# Engineering a minibinder against a DUF7716 protein

A site that mixes exposed aromatic rings with acidic and neutral polar groups poses a double problem: a binder must cover the rings while supplying hydrogen bond partners for the polar atoms it shields from water. The target here, a DUF7716 domain-containing protein from Cystobacterineae, presented such a surface across its helices and loops.

Target sequence: MDKLLSLGEVLVHINECHWEDFLYAEGRPPWTVETRCVVIERDPYSDELPEAAKALSLVPVLQVSDVKSVVRNAKQQRPDVSTEDLVRALTFYFQKDAYIDFGLES

Starting minibinder, 76 residues: RLPRYMYYQTYPVTYTNASGRRINVPVRVYIRDGEPVYDNPNQARRRVTLEQLSDDRVRITDADGTSVEVDVPWRR

Here is the predicted structure of the unmutated complex.
Amino acid sequence: MDKLLSLGEVLVHINECHWEDFLYAEGRPPWTVETRCVVIERDPYSDELPEAAKALSLVPVLQVSDVKSVVRNAKQQRPDVSTEDLVRALTFYFQKDAYIDFGLES
Amino acid sequence: RLPRYMYYQTYPVTYTNASGRRINVPVRVYIRDGEPVYDNPNQARRRVTLEQLSDDRVRITDADGTSVEVDVPWRR
């Protein structure tokens, strides 16, 4: 059974996730550190959600490779970036198809 | 048999445009027919183009004419 995690936990530990996997989360953006989610393999030959995502009413967010790139970019800007800021960066990337600029928000 | 989704790797690329502003763009790479293909998911919004120079090097051209060449090590 795929493990239900918080989005904050996923972002802090994203380097431990396989780049081919996909992130599924509850609700719509903007997300929070406490947003429930799973990181699981997506069948490339099917349009159906994985059973774990269906069972928890989760929606597709991004392939892990995208999530890794968001975290990498955020840390290049701020090596001590907070988990809350990582979630904001992920939300921005999902909505804008671009990386957040923390300098503009300060 | 063809998959419905392609797996890709995404790399953040940063450059300075003609106005002196720092621009960050995602560059995606995936394999099609044994060849790497480079893409930018936000091309319409930022109007950047990608030109593959070699197996792991691309040129990014901004709408203002700024051009940068970067390494994208996709084979990891």

All structures were predicted, and the binding outcomes were computed from them rather than measured. Each variant was compared with its parent, the best design up to that point.

## 1. I31L

Binder I31, in the second strand, made no consistent contact with the target. Its replacement by leucine was expected to reduce affinity. L31 also lacked a lasting contact, while binder P3 and R4 lost interactions with target P44. The effect may have been indirect, as no local contact explained it.

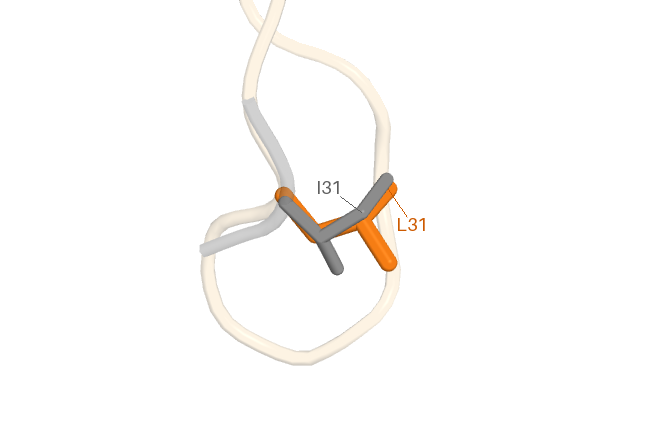
I31L, with no target residue near enough to draw; close-ups show the old side chain in gray, the new in orange and target residues in blue. The close-ups each come from a single predicted structure, whose polar contacts are dashed; the discussion ignores those that don't recur across predictions.

## 2. Y7R/P26S

Binder loop residue Y7 lay against target W19, E20 and P44 and hydrogen-bonded to the backbone of R42. In the binder's second strand, P26 met target Y93 and Y99. Predicted binding was greatly reduced, and the variant could not be placed reliably. Removing rings from both aromatic patches may have been responsible.

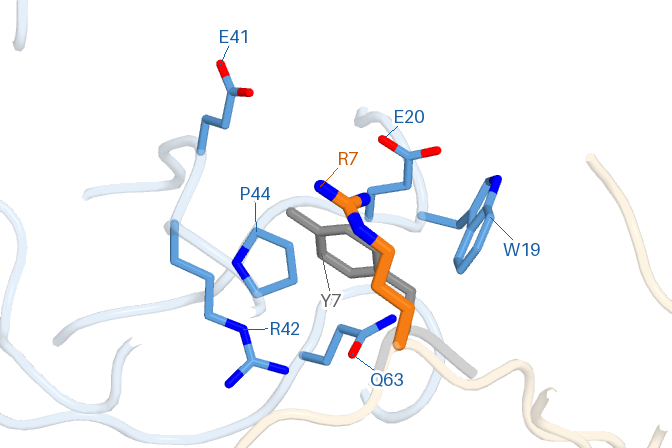
Y7R beside target W19, E20, R42 and P44.

## 3. Q43P

Q43 occupied a binder loop and had no regular partner on the target. With proline there, the design was predicted to bind more tightly, and it became the parent.

P43 made no lasting contact either. Elsewhere, binder N24 gained a backbone hydrogen bond with target Y99, although binder P12 lost contacts along the target helix. Proline restricts backbone rotation, so it may have acted by shaping the loop.

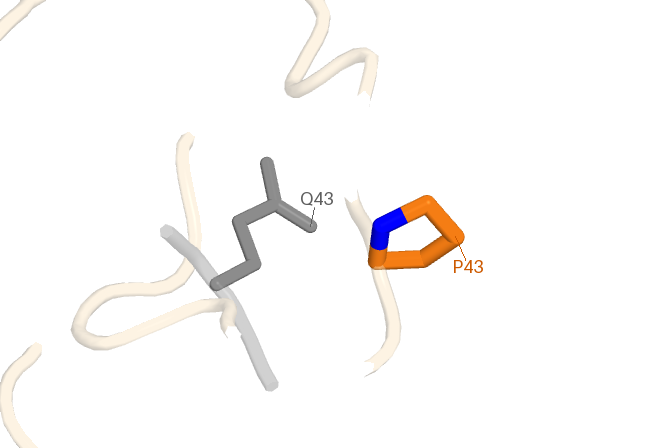
Q43P, with the old binder overlaid on the new pose and no target residue near enough to draw.

## 4. Y7N/P26Y

In the parent, Y7 touched target W19, E20 and R42, and P26 touched target Y93, D97 and Y99. The modelled interaction became much weaker, with no dependable bound arrangement. Asparagine may have covered too little surface, or tyrosine may have crowded the proline's site.

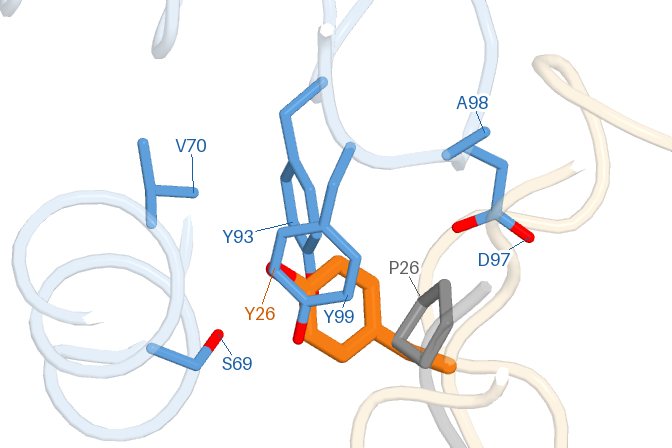
P26Y overlaid on the parent's pose, near target Y93, D97 and Y99.

## 5. N24Y

Binder N24, in the second strand, rested against target Y99 and shared a backbone hydrogen bond with it. Tyrosine left predicted binding essentially unchanged, and the parent was retained.

Y24 reached target N73, Q77, Y99 and D101, but the backbone bond disappeared, as did a hydrogen bond from binder R28 to target Y93. Broader packing and lost polar interactions may have balanced each other.

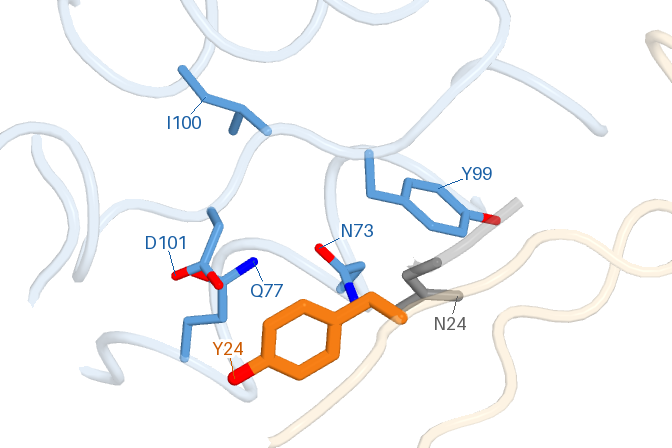
N24Y among target N73, Q77, Y99 and D101.

## 6. Y7R/P26A

These substitutions replaced binder Y7, beside target W19 and E20, and binder P26, beside target Y93, D97 and Y99. The variant was predicted to bind far more weakly.

R7 still touched target W19 and formed a salt bridge with E20, but lost the hydrogen bond to R42. A26 reached only target Y99. The new charge pair apparently could not compensate for what the two rings had supplied.

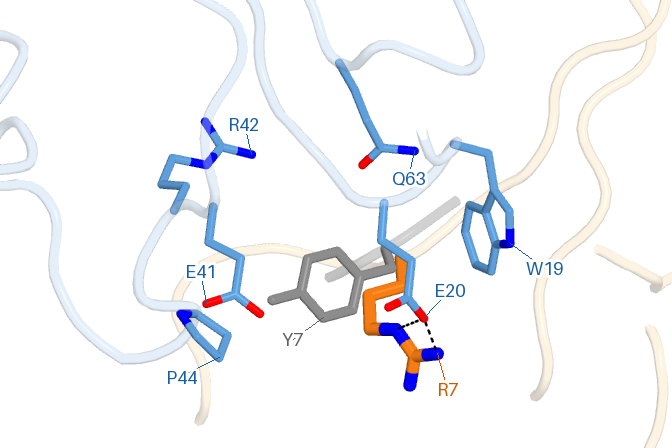
Y7R with target W19, E20, R42 and P44.

## 7. N24Y/V70A

Binder N24 contacted target Y99, whereas V70, in the binder's sixth strand, had no persistent target contact. Together, the substitutions were expected to enhance affinity, and both were carried forward.

Y24 again met target N73, Q77, Y99 and D101, and binder Q9 gained a hydrogen bond to target S65. Because N24Y alone had been neutral in the same parent, V70A appeared to make the difference, at least alongside Y24. A70 had no direct contact to explain this.

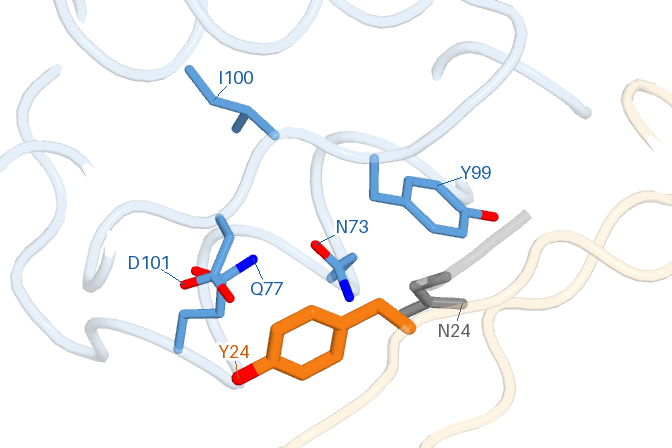
N24Y beside target N73, Q77, Y99 and D101.

## 8. P26A

Binder P26 now sat against target Y93, A98 and Y99. Alanine weakened the modelled interaction. Of those partners it retained only Y99, and binder Q9 and N42 lost hydrogen bonds to the target. This single substitution suggested that the proline ring filled space that a methyl group could not, perhaps while also steadying the strand.

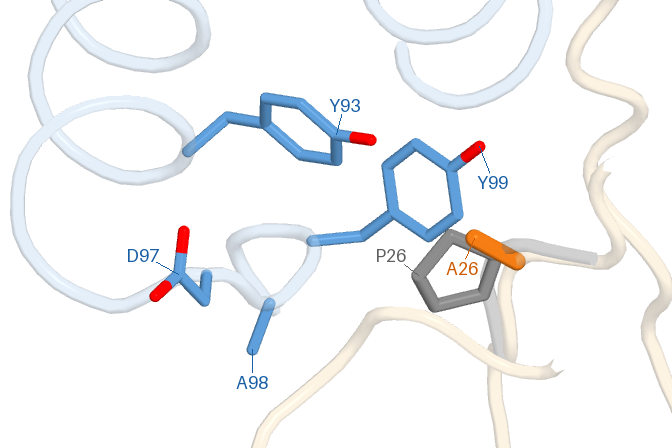
P26A facing target Y93, D97, A98 and Y99.

## 9. Y5H/R46A

Both positions lay in binder loops. Y5 touched target R42 and P44 and made a backbone hydrogen bond with the latter, while binder R46 had no consistent target partner. Predicted binding improved, making this variant the parent.

H5 lay against target P44 and Y45, and A46 made no lasting contact. Binder R4 shifted its backbone hydrogen bond from target P44 to R42, and binder P41 reached target D97. A better seating of the loops was plausible, but neither substitution could be credited alone.

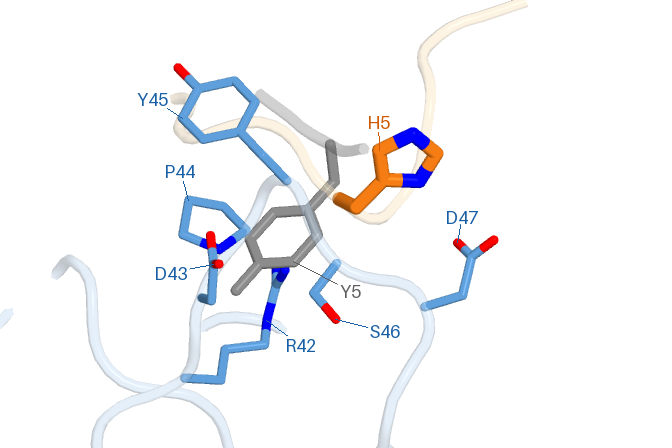
Y5H alongside target R42, P44, Y45 and D47.

## 10. T10R/P26S

T10, in the binder's first strand, hydrogen-bonded to target S65 and D66 and touched S69. Binder P26 covered target Y93, A98 and Y99. The pair was expected to reduce affinity sharply, and no reliable complex emerged. Arginine may have been too long for threonine's close fit to the helix, although losing the proline could also have accounted for the result.

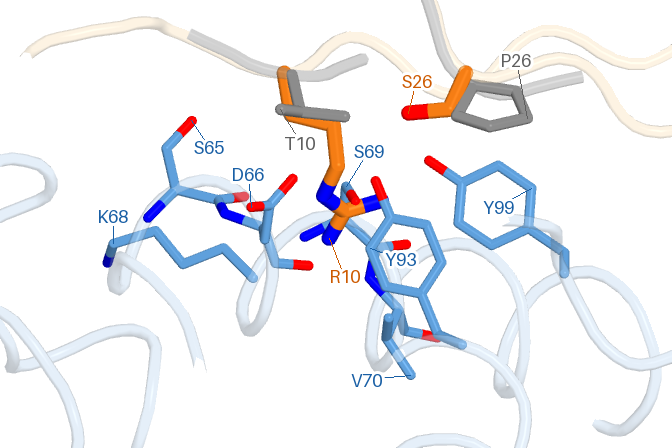
T10R/P26S overlaid on the parent's pose, with target S65, D66, S69, Y93 and Y99.

## 11. R22Y/W74Y

R22, in the binder's second strand, only grazed target D101, while W74, in its terminal loop, leaned on target W19. The modelled interaction grew much weaker, leaving the binder's position uncertain. Either a smaller ring beside target W19 or the loss of positive charge near D101 could have contributed.

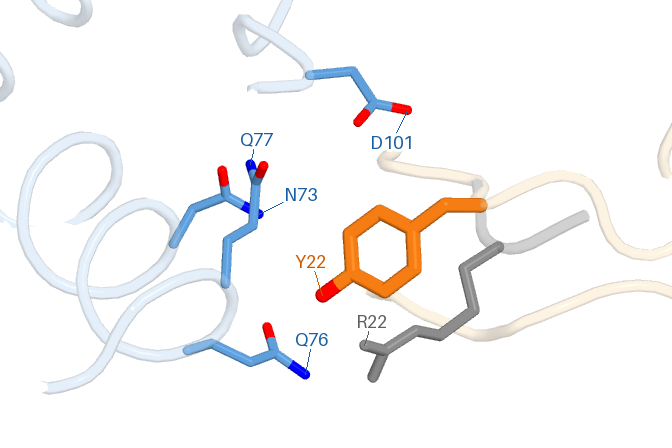
R22Y overlaid on the parent's pose, near target N73, Q76, Q77 and D101.

## 12. P12R/P41M

P12, in the binder's first strand, nestled among target S69, R72, N73 and Y99, and binder loop residue P41 touched target D97. Predicted binding fell steeply, and no trustworthy contacts could be assigned. Arginine might have been repelled by target R72, and both substitutions exchanged a compact, constrained residue for a long, flexible one.

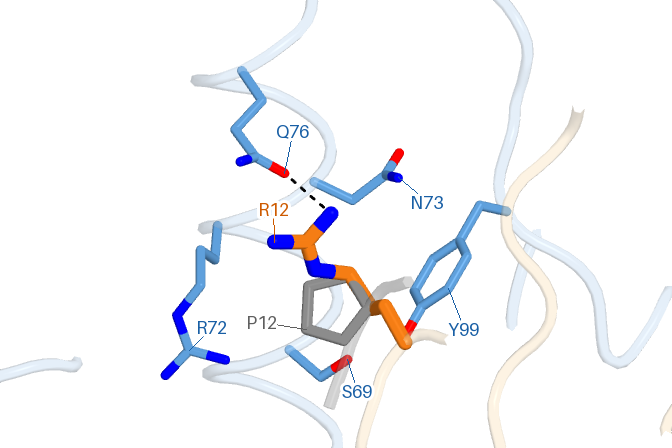
P12R among target S69, R72, N73 and Y99.

## 13. Q9E

Binder Q9, in the first strand, touched target W19 and hydrogen-bonded to S65. The glutamate variant was predicted to bind more weakly. E9 kept the tryptophan contact but lost the hydrogen bond. Although similar in size to glutamine, glutamate lacks an amide donor, and its charge probably suited this acidic surface poorly.

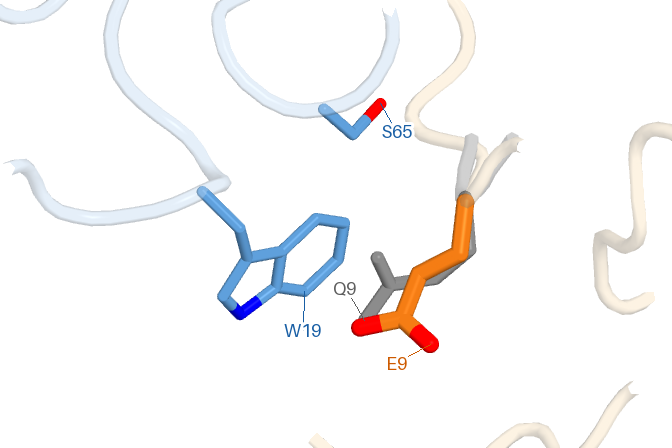
Q9E beside target W19 and S65.

## 14. Y7H/T10G

Binder Y7 covered target W19, E20 and P44, while binder T10 engaged target S65, D66 and S69. A large reduction in affinity was expected, and the bound arrangement was unresolved. Histidine offered a smaller ring, and glycine removed a hydroxyl and probably loosened the strand, but their effects could not be separated.

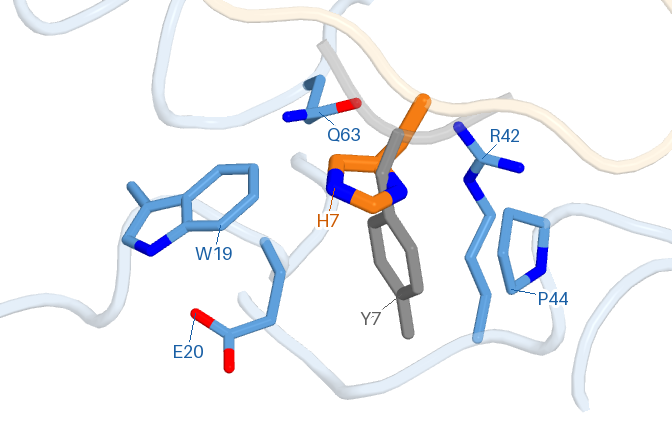
Y7H overlaid on the parent's pose, near target W19, E20 and P44.

## 15. P41Y

Binder P41 rested against D97 in a target loop. With tyrosine in its place, predicted binding was greatly reduced.

Y41 still touched target D97, and binder R28 gained a salt bridge with target D66. However, binder Q9 lost its bond to target S65, and binder R45 left target A98. These shifts hardly explained so large an effect, and the loop may have depended on proline's small size or rigidity.

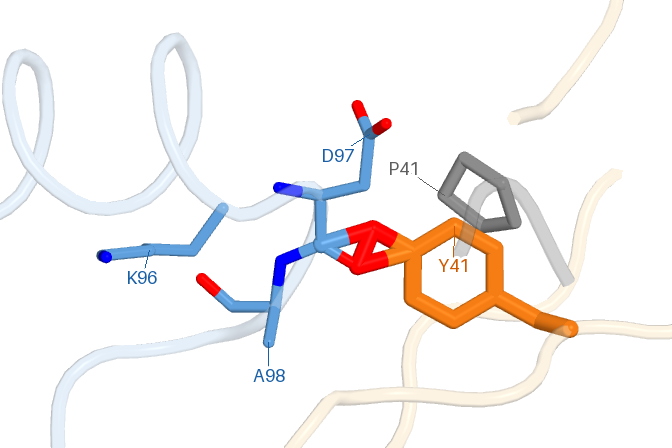
P41Y near target K96, D97 and A98, with the old binder overlaid on the new pose.

## 16. Q9S/P26A

Binder Q9 bridged target W19 and S65, and binder P26 contacted target Y93, A98 and Y99. The modelled interaction became far weaker. S9 scarcely reached its former partners, A26 kept only target Y99, and binder W74 lost contact with target W19. Shortening both side chains probably loosened separate parts of the interface at once.

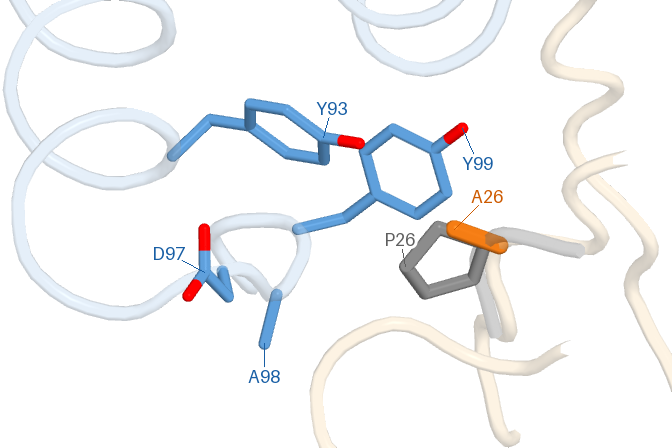
P26A beside target Y93, D97, A98 and Y99.

## What the predictions favored

The best design was variant 9, which carried Y5H/N24Y/Q43P/R46A/V70A and was predicted to bind far more tightly than the starting minibinder.

Final sequence: RLPRHMYYQTYPVTYTNASGRRIYVPVRVYIRDGEPVYDNPNPARARVTLEQLSDDRVRITDADGTSVEADVPWRR

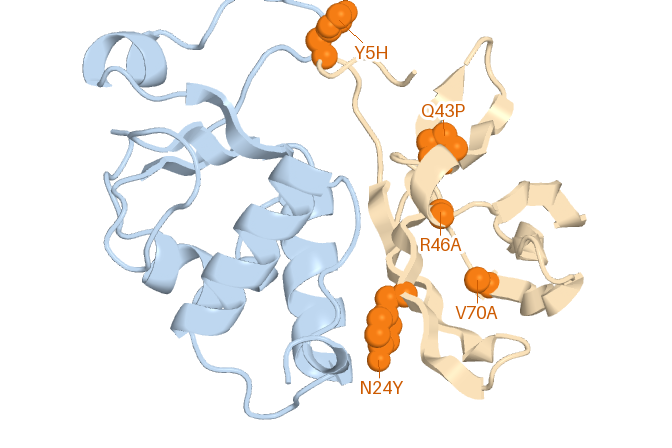
The final complex, with the target pale blue, the binder pale orange and side chains that differ from the start as orange spheres.

The predictions favored a binder whose residues 7 to 10 combined aromatic packing with neutral hydrogen bonding groups. Y7 covered target W19 and P44, Q9 reached target W19 and S65, and Y8 and T10 bonded to target D66. Binder W74 added further cover for target W19. Compact prolines suited binder positions 12, 26 and 41, against the target helix and the region from Y93 to Y99. Single substitutions supported Q9, P26 and P41 directly, whereas evidence for Y7, T10, P12 and W74 came from pairs, and Y8 was never varied.

Binder H5 and Y24 fitted the interface, although each improved predicted binding only in a pair. Positions without lasting contacts also mattered, with isoleucine preferred at 31, proline at 43 and, alongside Y24, alanine at 70. The predictions argued against negative charge at binder position 9, a bulky ring at 41 and trimming the proline at 26. They also disfavored every paired substitution that removed Y7 or T10, even one that created a salt bridge.